Biochemist: The target is UPF0250 protein Kkor_0335 from Kangiellaceae: MTQNYDRDELWQFPCEICFKVMAVNRDGIDMEVAEVVNRHAPNDYSPASKLSRDGNYVSLSFMVVVETKEQVDAMYREVFTVEGVKMTL

The starting nanobody is: EVQLVESGGGLVQPGGSLRLSCAASGFTDDFYYSSWVRQAPGKGLEWVATIRYETGKIDYVDSVKGRFTISRDNAKKSLYLQMNSLRAEDTAVYYCAKLAPGYSPRAYRGQGTLVTVSS

Computed backbone of the complex, before any changes:
Amino acid sequence: MTQNYDRDELWQFPCEICFKVMAVNRDGIDMEVAEVVNRHAPNDYSPASKLSRDGNYVSLSFMVVVETKEQVDAMYREVFTVEGVKMTL
Amino acid sequence: EVQLVESGGGLVQPGGSLRLSCAASGFTDDFYYSSWVRQAPGKGLEWVATIRYETGKIDYVDSVKGRFTISRDNAKKSLYLQMNSLRAEDTAVYYCAKLAPGYSPRAYRGQGTLVTVSS
């Protein structure tokens, strides 16, 4: 039997999500992550960024309006192709 | 219903060890990744470690390399963090986070388990 997922509670499209990514603090990381977001949810989103305690990592947060499950899946999958991305939140 | 439950935290002296566990239930698919993050009192979230299931790649934040080891048990759908040589700055609530294919628009995170490192 398939495991239970609470899909209905999480898939009321269109909806606004907080798409948060933890990555290495390097030049261009914010632009490269934003490129993935804007490609899949077309707009001009820019992240709010917050540095880690020692400055080596950055948290990039986007408030994104998403319209389909496919957009969400693509963003989460493709953001890991950006060099330096360590996780999403 | 998807749930993540962290456990294994406690009070420990500097130089000591703890092993954290994260039990996952309600997932039917493989994960893209599993991670540990932590939040010190009054601070933001800090990434600790990630294991990526597709590639098997493991990454750690520099401050824990050589001291912490992330591991998994796919049969039990459990994630572990072995923490050795603990320091006061490791004091935090530790959370596991997981991302699975075709799942919610955000990574899931449990309620956390408190680790206190103090003399």

How does it sit?

Structural biologist: Numbering each chain sequentially, its framework W47 lies against target M22, Y57, K86 and M87, while its E46 and D59 form salt bridges with target R53 and K86. CDR1 covers target F80, M87 and T88, and CDR3 reaches target Y5, Y76 and L89. All structures and binding outcomes here are computed, without experimental support.

Biochemist: What does S104N do in CDR3?

Structural biologist: S104 only grazes target W11 and Y76. Predicted binding is essentially unchanged. The pose shifts, but asparagine merely brushes target Y5, R7, E9 and W11, so the start remains the parent sequence.

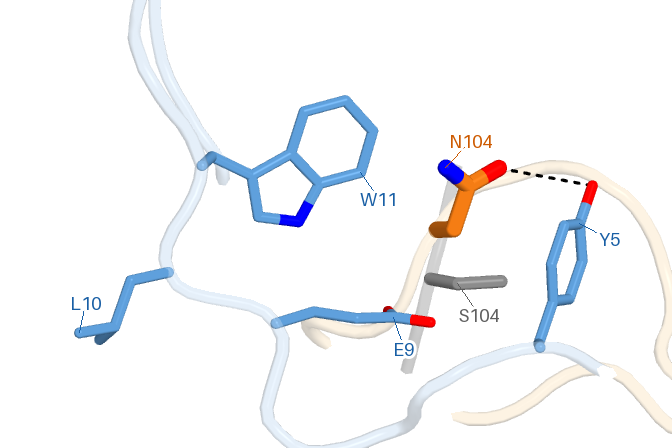
S104N near target Y5, E9, L10 and W11, with the old side chain gray, the new orange and target residues blue. In every panel, a dashed line is a polar contact in that particular model; the text follows the consensus of the predictions, so the two can differ.

Biochemist: And P105A, next door?

Structural biologist: P105 lightly touches target W11, V72 and Y76. Predicted affinity holds about level, and proline stays. Alanine skims target Y76 in a shifted pose, where binder Y103 gains target R7 but the salt bridge to target R53 is lost.

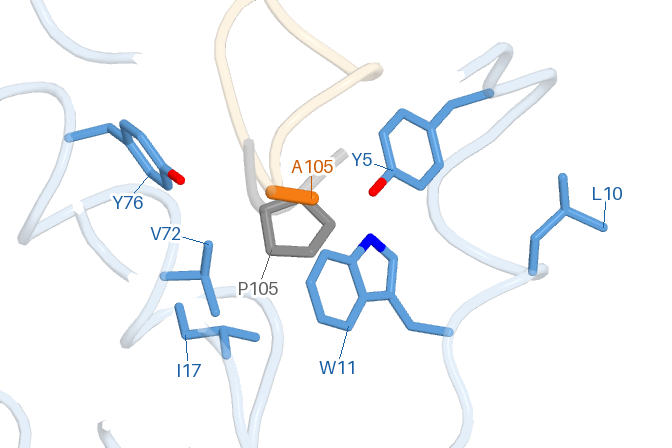
P105A beside target W11, V72 and Y76.

Biochemist: What about a larger ring, Y103W?

Structural biologist: Y103 rests on target Y5. Predicted binding is similar, and the parent sequence stands. This variant has no reliable pose to interpret.

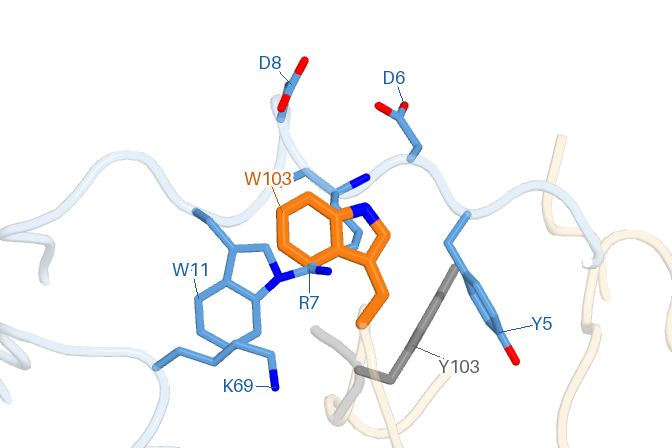
Y103W laid onto the earlier pose, near target Y5, R7 and K69.

Biochemist: What happens with P101L?

Structural biologist: P101, in CDR3, has no consistent partner. Predicted affinity rises sharply, making this the parent sequence. Leucine meets target D73, Y76 and R77, probably covering helix surface that proline cannot reach. The pose shifts, bringing binder Y32 and L99 against target F80.

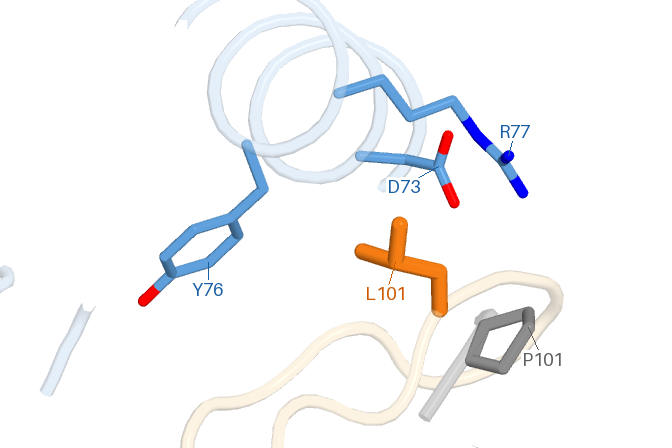
P101L with target D73, Y76 and R77.

Biochemist: And S35T, in CDR1?

Structural biologist: S35 sits against target M87. Predicted binding is much weaker, so serine stays. Threonine's branch may crowd this spot, but no dependable pose supports that guess.

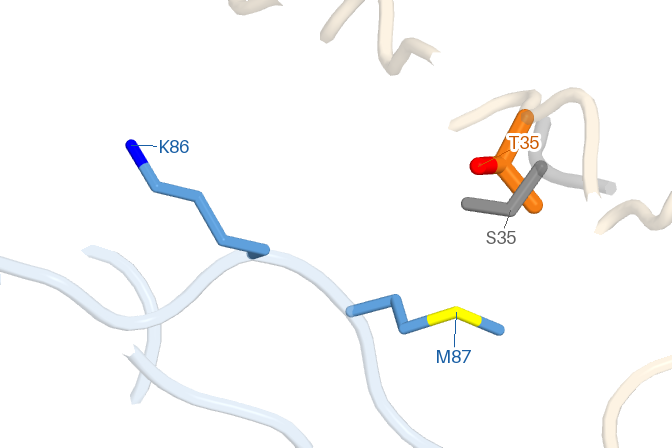
S35T near target K86 and M87.

Biochemist: How does Y33Q/S104N fare?

Structural biologist: Y33 contacts target F80, M87 and T88, hydrogen-bonding to the last, while S104 grazes target W11. Predicted binding is improved, and both mutations enter the parent sequence. Glutamine retains target F80 and M87 and bonds to the target's K86 backbone; asparagine bonds to target W11. S104N alone is neutral in the starting design, but the pose differs here, so credit cannot be divided.

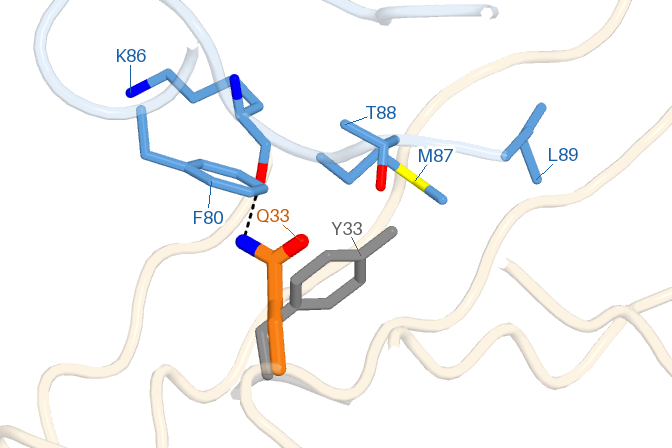
Y33Q among target F80, K86, M87 and T88.

Biochemist: What about shortening a CDR3 side chain with L99V?

Structural biologist: L99 leans on target Y76 and F80. Predicted binding is stronger, and V99 is carried forward. Valine keeps target Y76, while binder Y32 gains packing and a hydrogen bond with target R77, and binder Q33 bonds to target T88. Other hydrogen bonds disappear, but the smaller residue may let CDR1 settle closer.

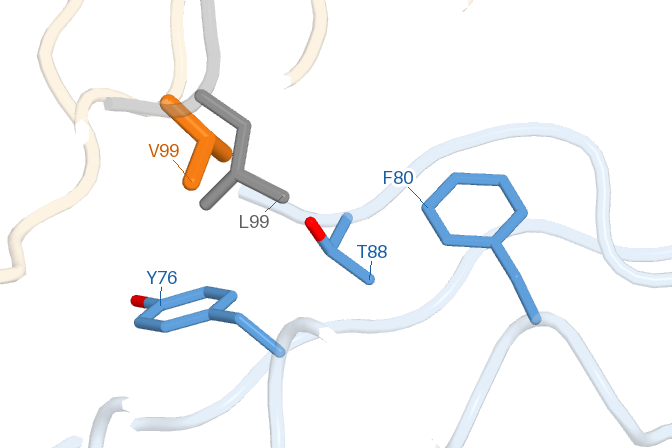
L99V beside target Y76, F80 and T88.

Biochemist: And S35Y?

Structural biologist: Serine still touches target M87. Predicted affinity falls. Tyrosine reaches target F80 and M87 and bonds to target T88, but binder Y32 loses target F80 and binder Q33 loses target M87. It seems to compete with its neighbours. Size alone cannot explain this position, since the smaller threonine costs more in its own background.

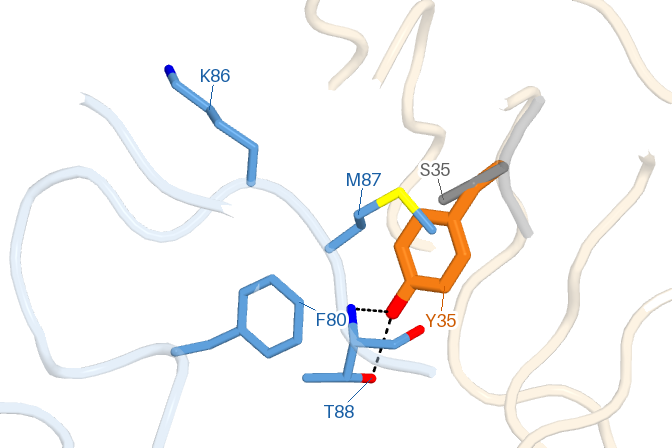
S35Y with target F80, M87 and T88.

Biochemist: What does T50R/A97I do?

Structural biologist: T50, in CDR2, hydrogen-bonds to the target's K86 backbone, and A97, in CDR3, skims target M87 and L89. Predicted binding is greatly reduced. No trustworthy pose emerges; either larger residue might crowd the target strand.

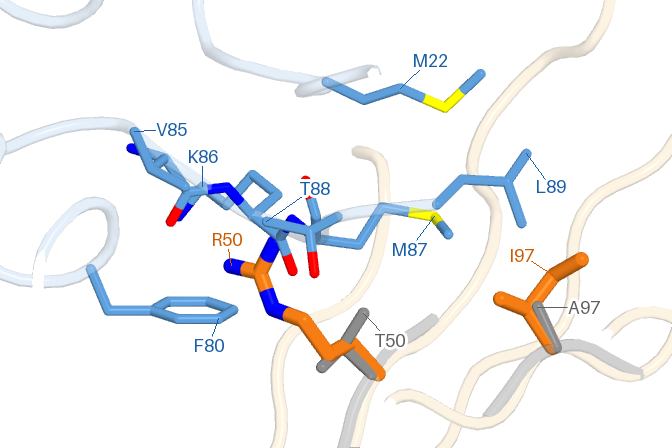
T50R/A97I laid onto the earlier pose, near target K86, M87 and L89.

Biochemist: And removing a CDR1 hydroxyl with Y32F?

Structural biologist: Y32 lies against target R77 and F80 and bonds to the former's backbone. Predicted affinity hardly moves, and tyrosine stays. Phenylalanine keeps the packing without the bond, suggesting the ring matters more than the hydroxyl.

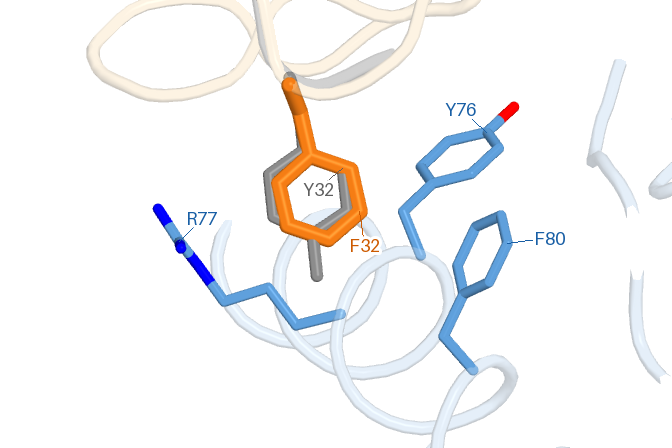
Y32F beside target Y76, R77 and F80.

Biochemist: What about Q33G/P105A?

Structural biologist: Q33 contacts target F80 and M87 and bonds to target T88. P105 now nestles against target K69, V72 and D73, its backbone bonding to target W11. Predicted affinity falls steeply. Glycine holds no lasting contact, and alanine keeps only target D73. Both patches thin out, so either mutation could be responsible.

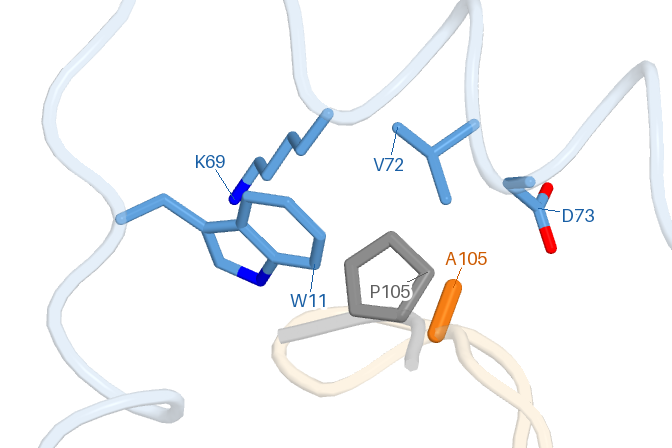
P105A with target W11, K69, V72 and D73.

Biochemist: How about N104L/A107I?

Structural biologist: N104 hydrogen-bonds to target W11 and the target's E9 backbone, while A107 touches target Y76 and L89. Predicted binding is far weaker. The pose shifts, with leucine against target W11 and isoleucine retaining only target L89. Lost polar bonds, extra bulk at binder position 107, or both may account for it.

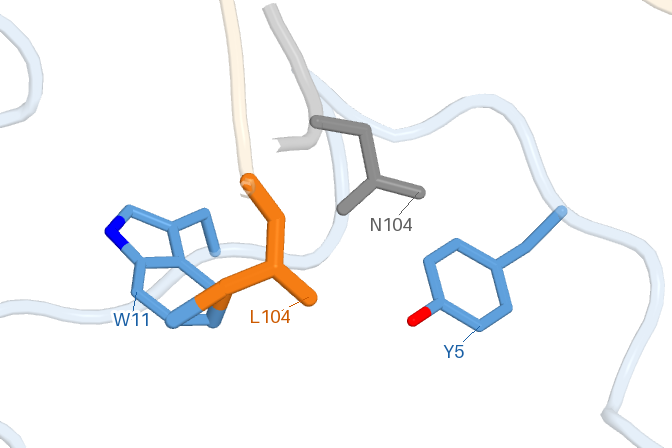
N104L near target Y5 and W11, with the old binder laid onto the new pose.

Biochemist: And Y103P/A107T?

Structural biologist: The Y103 backbone bonds to target K69, and A107 sits on target Y76 and L89. Predicted binding is reduced. Proline, with its constrained backbone, only brushes target L10 and K69. Threonine bonds to target Y76 and T88, but binder Y32 and Q33 lose bonds to the target backbone, perhaps outweighing those gains.

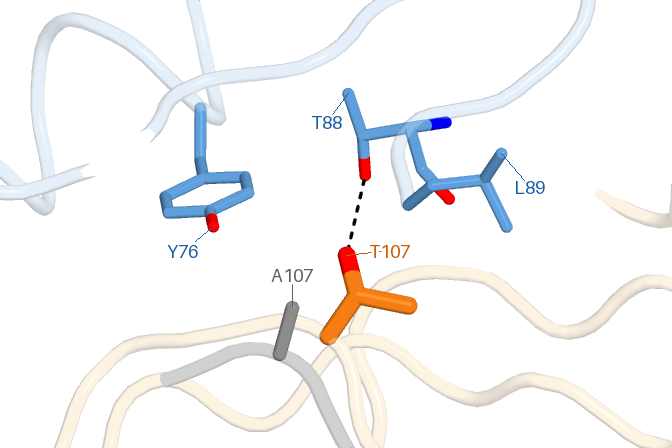
A107T beside target Y76, T88 and L89.

Biochemist: What does P105S do alone?

Structural biologist: Proline contacts target K69, V72 and D73 and bonds through its backbone to target W11. Predicted affinity drops. Serine preserves that bond but packs only against target D73, suggesting that the ring's nonpolar contact with the helix, or its rigidity, matters in this pose.

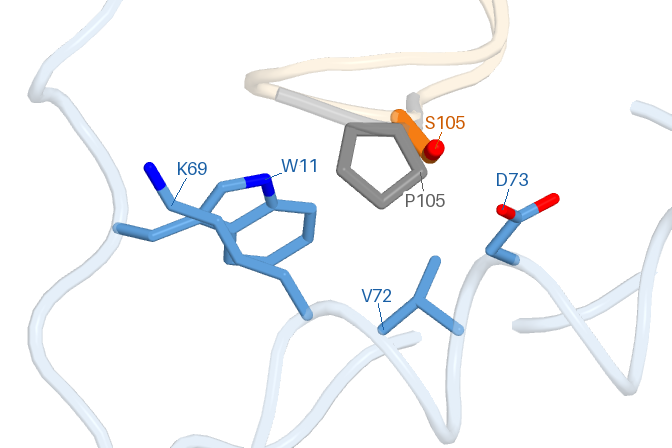
P105S with target W11, K69, V72 and D73.

Biochemist: And Y32L/Q33Y?

Structural biologist: Y32 engages target R77 and F80; Q33 engages target F80, M87 and T88. The pair greatly weakens predicted binding. Tyrosine keeps glutamine's partners, whereas leucine scarcely reaches target Y76 and R77. That hints at the missing ring at binder position 32, though neither mutation is isolated.

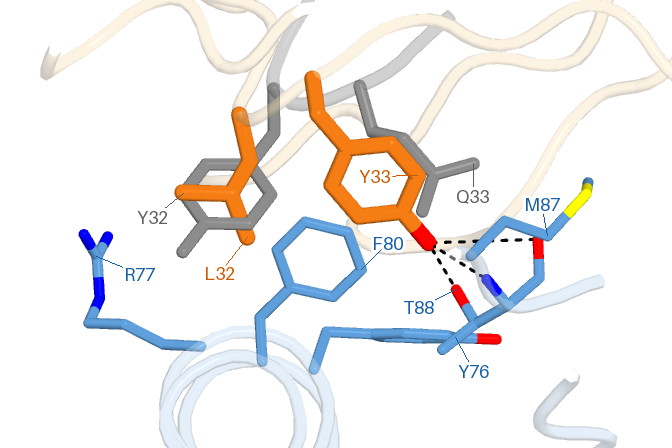
Y32L/Q33Y among target Y76, R77, F80, M87 and T88.

Biochemist: What about Y32L/P105F?

Structural biologist: Y32 covers target R77 and F80, and P105 covers target K69, V72 and D73. Predicted affinity falls a long way. Leucine meets target Y76 and R77, and phenylalanine meets target V72, D73 and Y76. Binder L101 loses target Y76 and R77, so the newcomers may displace it.

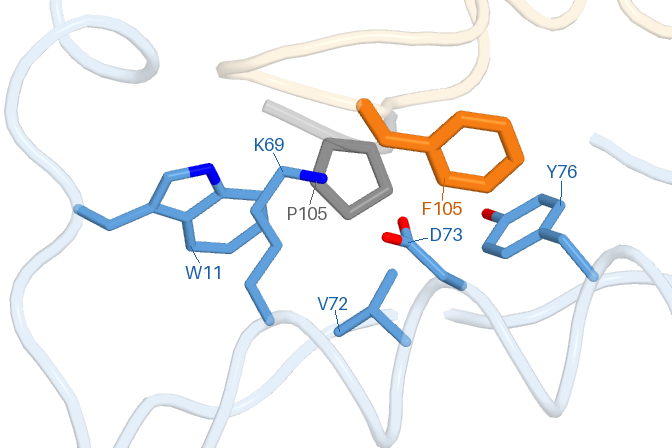
P105F near target V72, D73 and Y76.

Biochemist: How does Y108V fare?

Structural biologist: Y108, at the end of CDR3, rests on target Y5. Predicted binding is about the same, and the parent sequence stands. Valine finds no regular partner, so that loop contact appears dispensable.

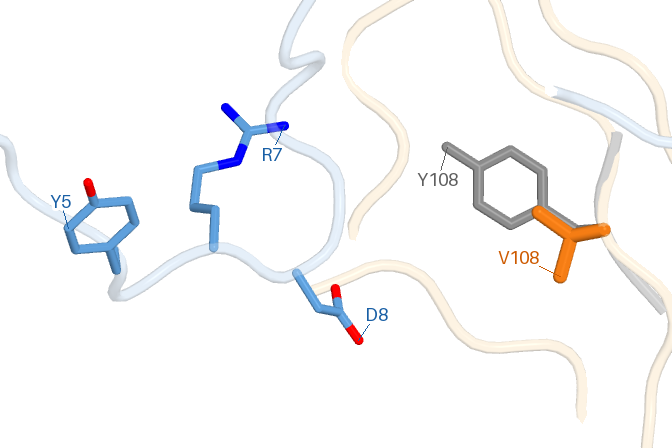
Y108V beside target Y5, R7 and D8.

Biochemist: And N104H?

Structural biologist: Asparagine bonds to the target's E9 backbone and W11. Predicted affinity is effectively unchanged, and asparagine stays. Histidine lies against target W11 instead, its ring possibly compensating for the lost hydrogen bonds.

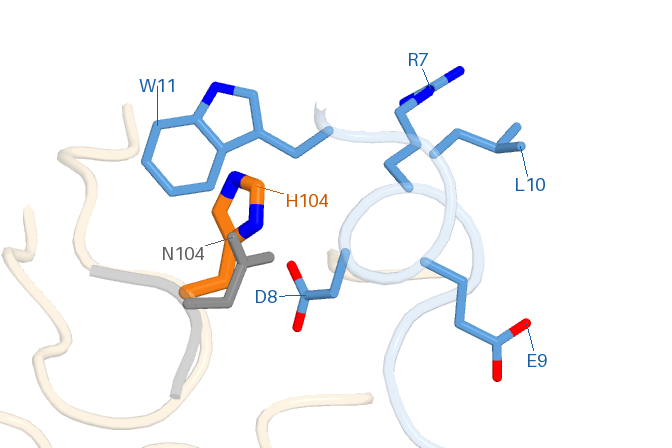
N104H near target E9, L10 and W11.

Biochemist: Which design ranks best overall?

Structural biologist: The variant carrying Y33Q/L99V/P101L/S104N, with a confidently modelled interface and much stronger predicted binding than the start: EVQLVESGGGLVQPGGSLRLSCAASGFTDDFYQSSWVRQAPGKGLEWVATIRYETGKIDYVDSVKGRFTISRDNAKKSLYLQMNSLRAEDTAVYYCAKVALGYNPRAYRGQGTLVTVSS

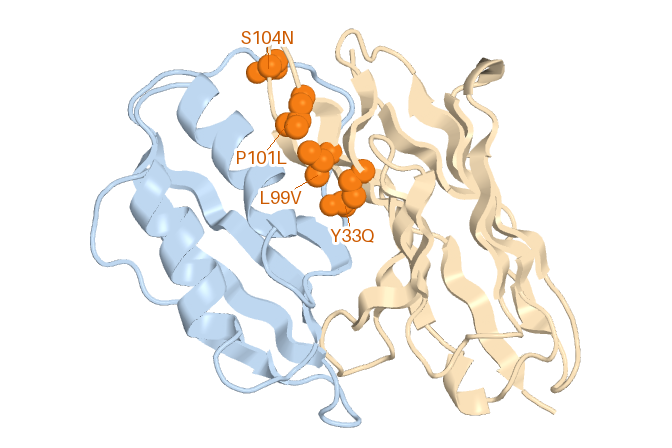
The whole complex, target pale blue and binder pale orange, with side chains that differ from the start as orange spheres.

Biochemist: So what does this target want from a binder?

Structural biologist: The predictions favor nonpolar cover along the target helix from K69 to F80: above all leucine at binder position 101, with compact valine at 99, proline at 105 and an aromatic ring at 32. Against the target strand from K86 to L89, they favor keeping binder Q33 and the small S35, T50, A97 and A107, though only S35 is varied alone. Binder W47 and the salt bridges complete the interface but are never mutated.

Near the target's N-terminal loop they allow more freedom, with asparagine or histidine at binder position 104 and tyrosine or valine at 108. They disfavor enlarging binder S35, stripping away helix contacts, or adding bulk that gains contacts at its neighbours' expense.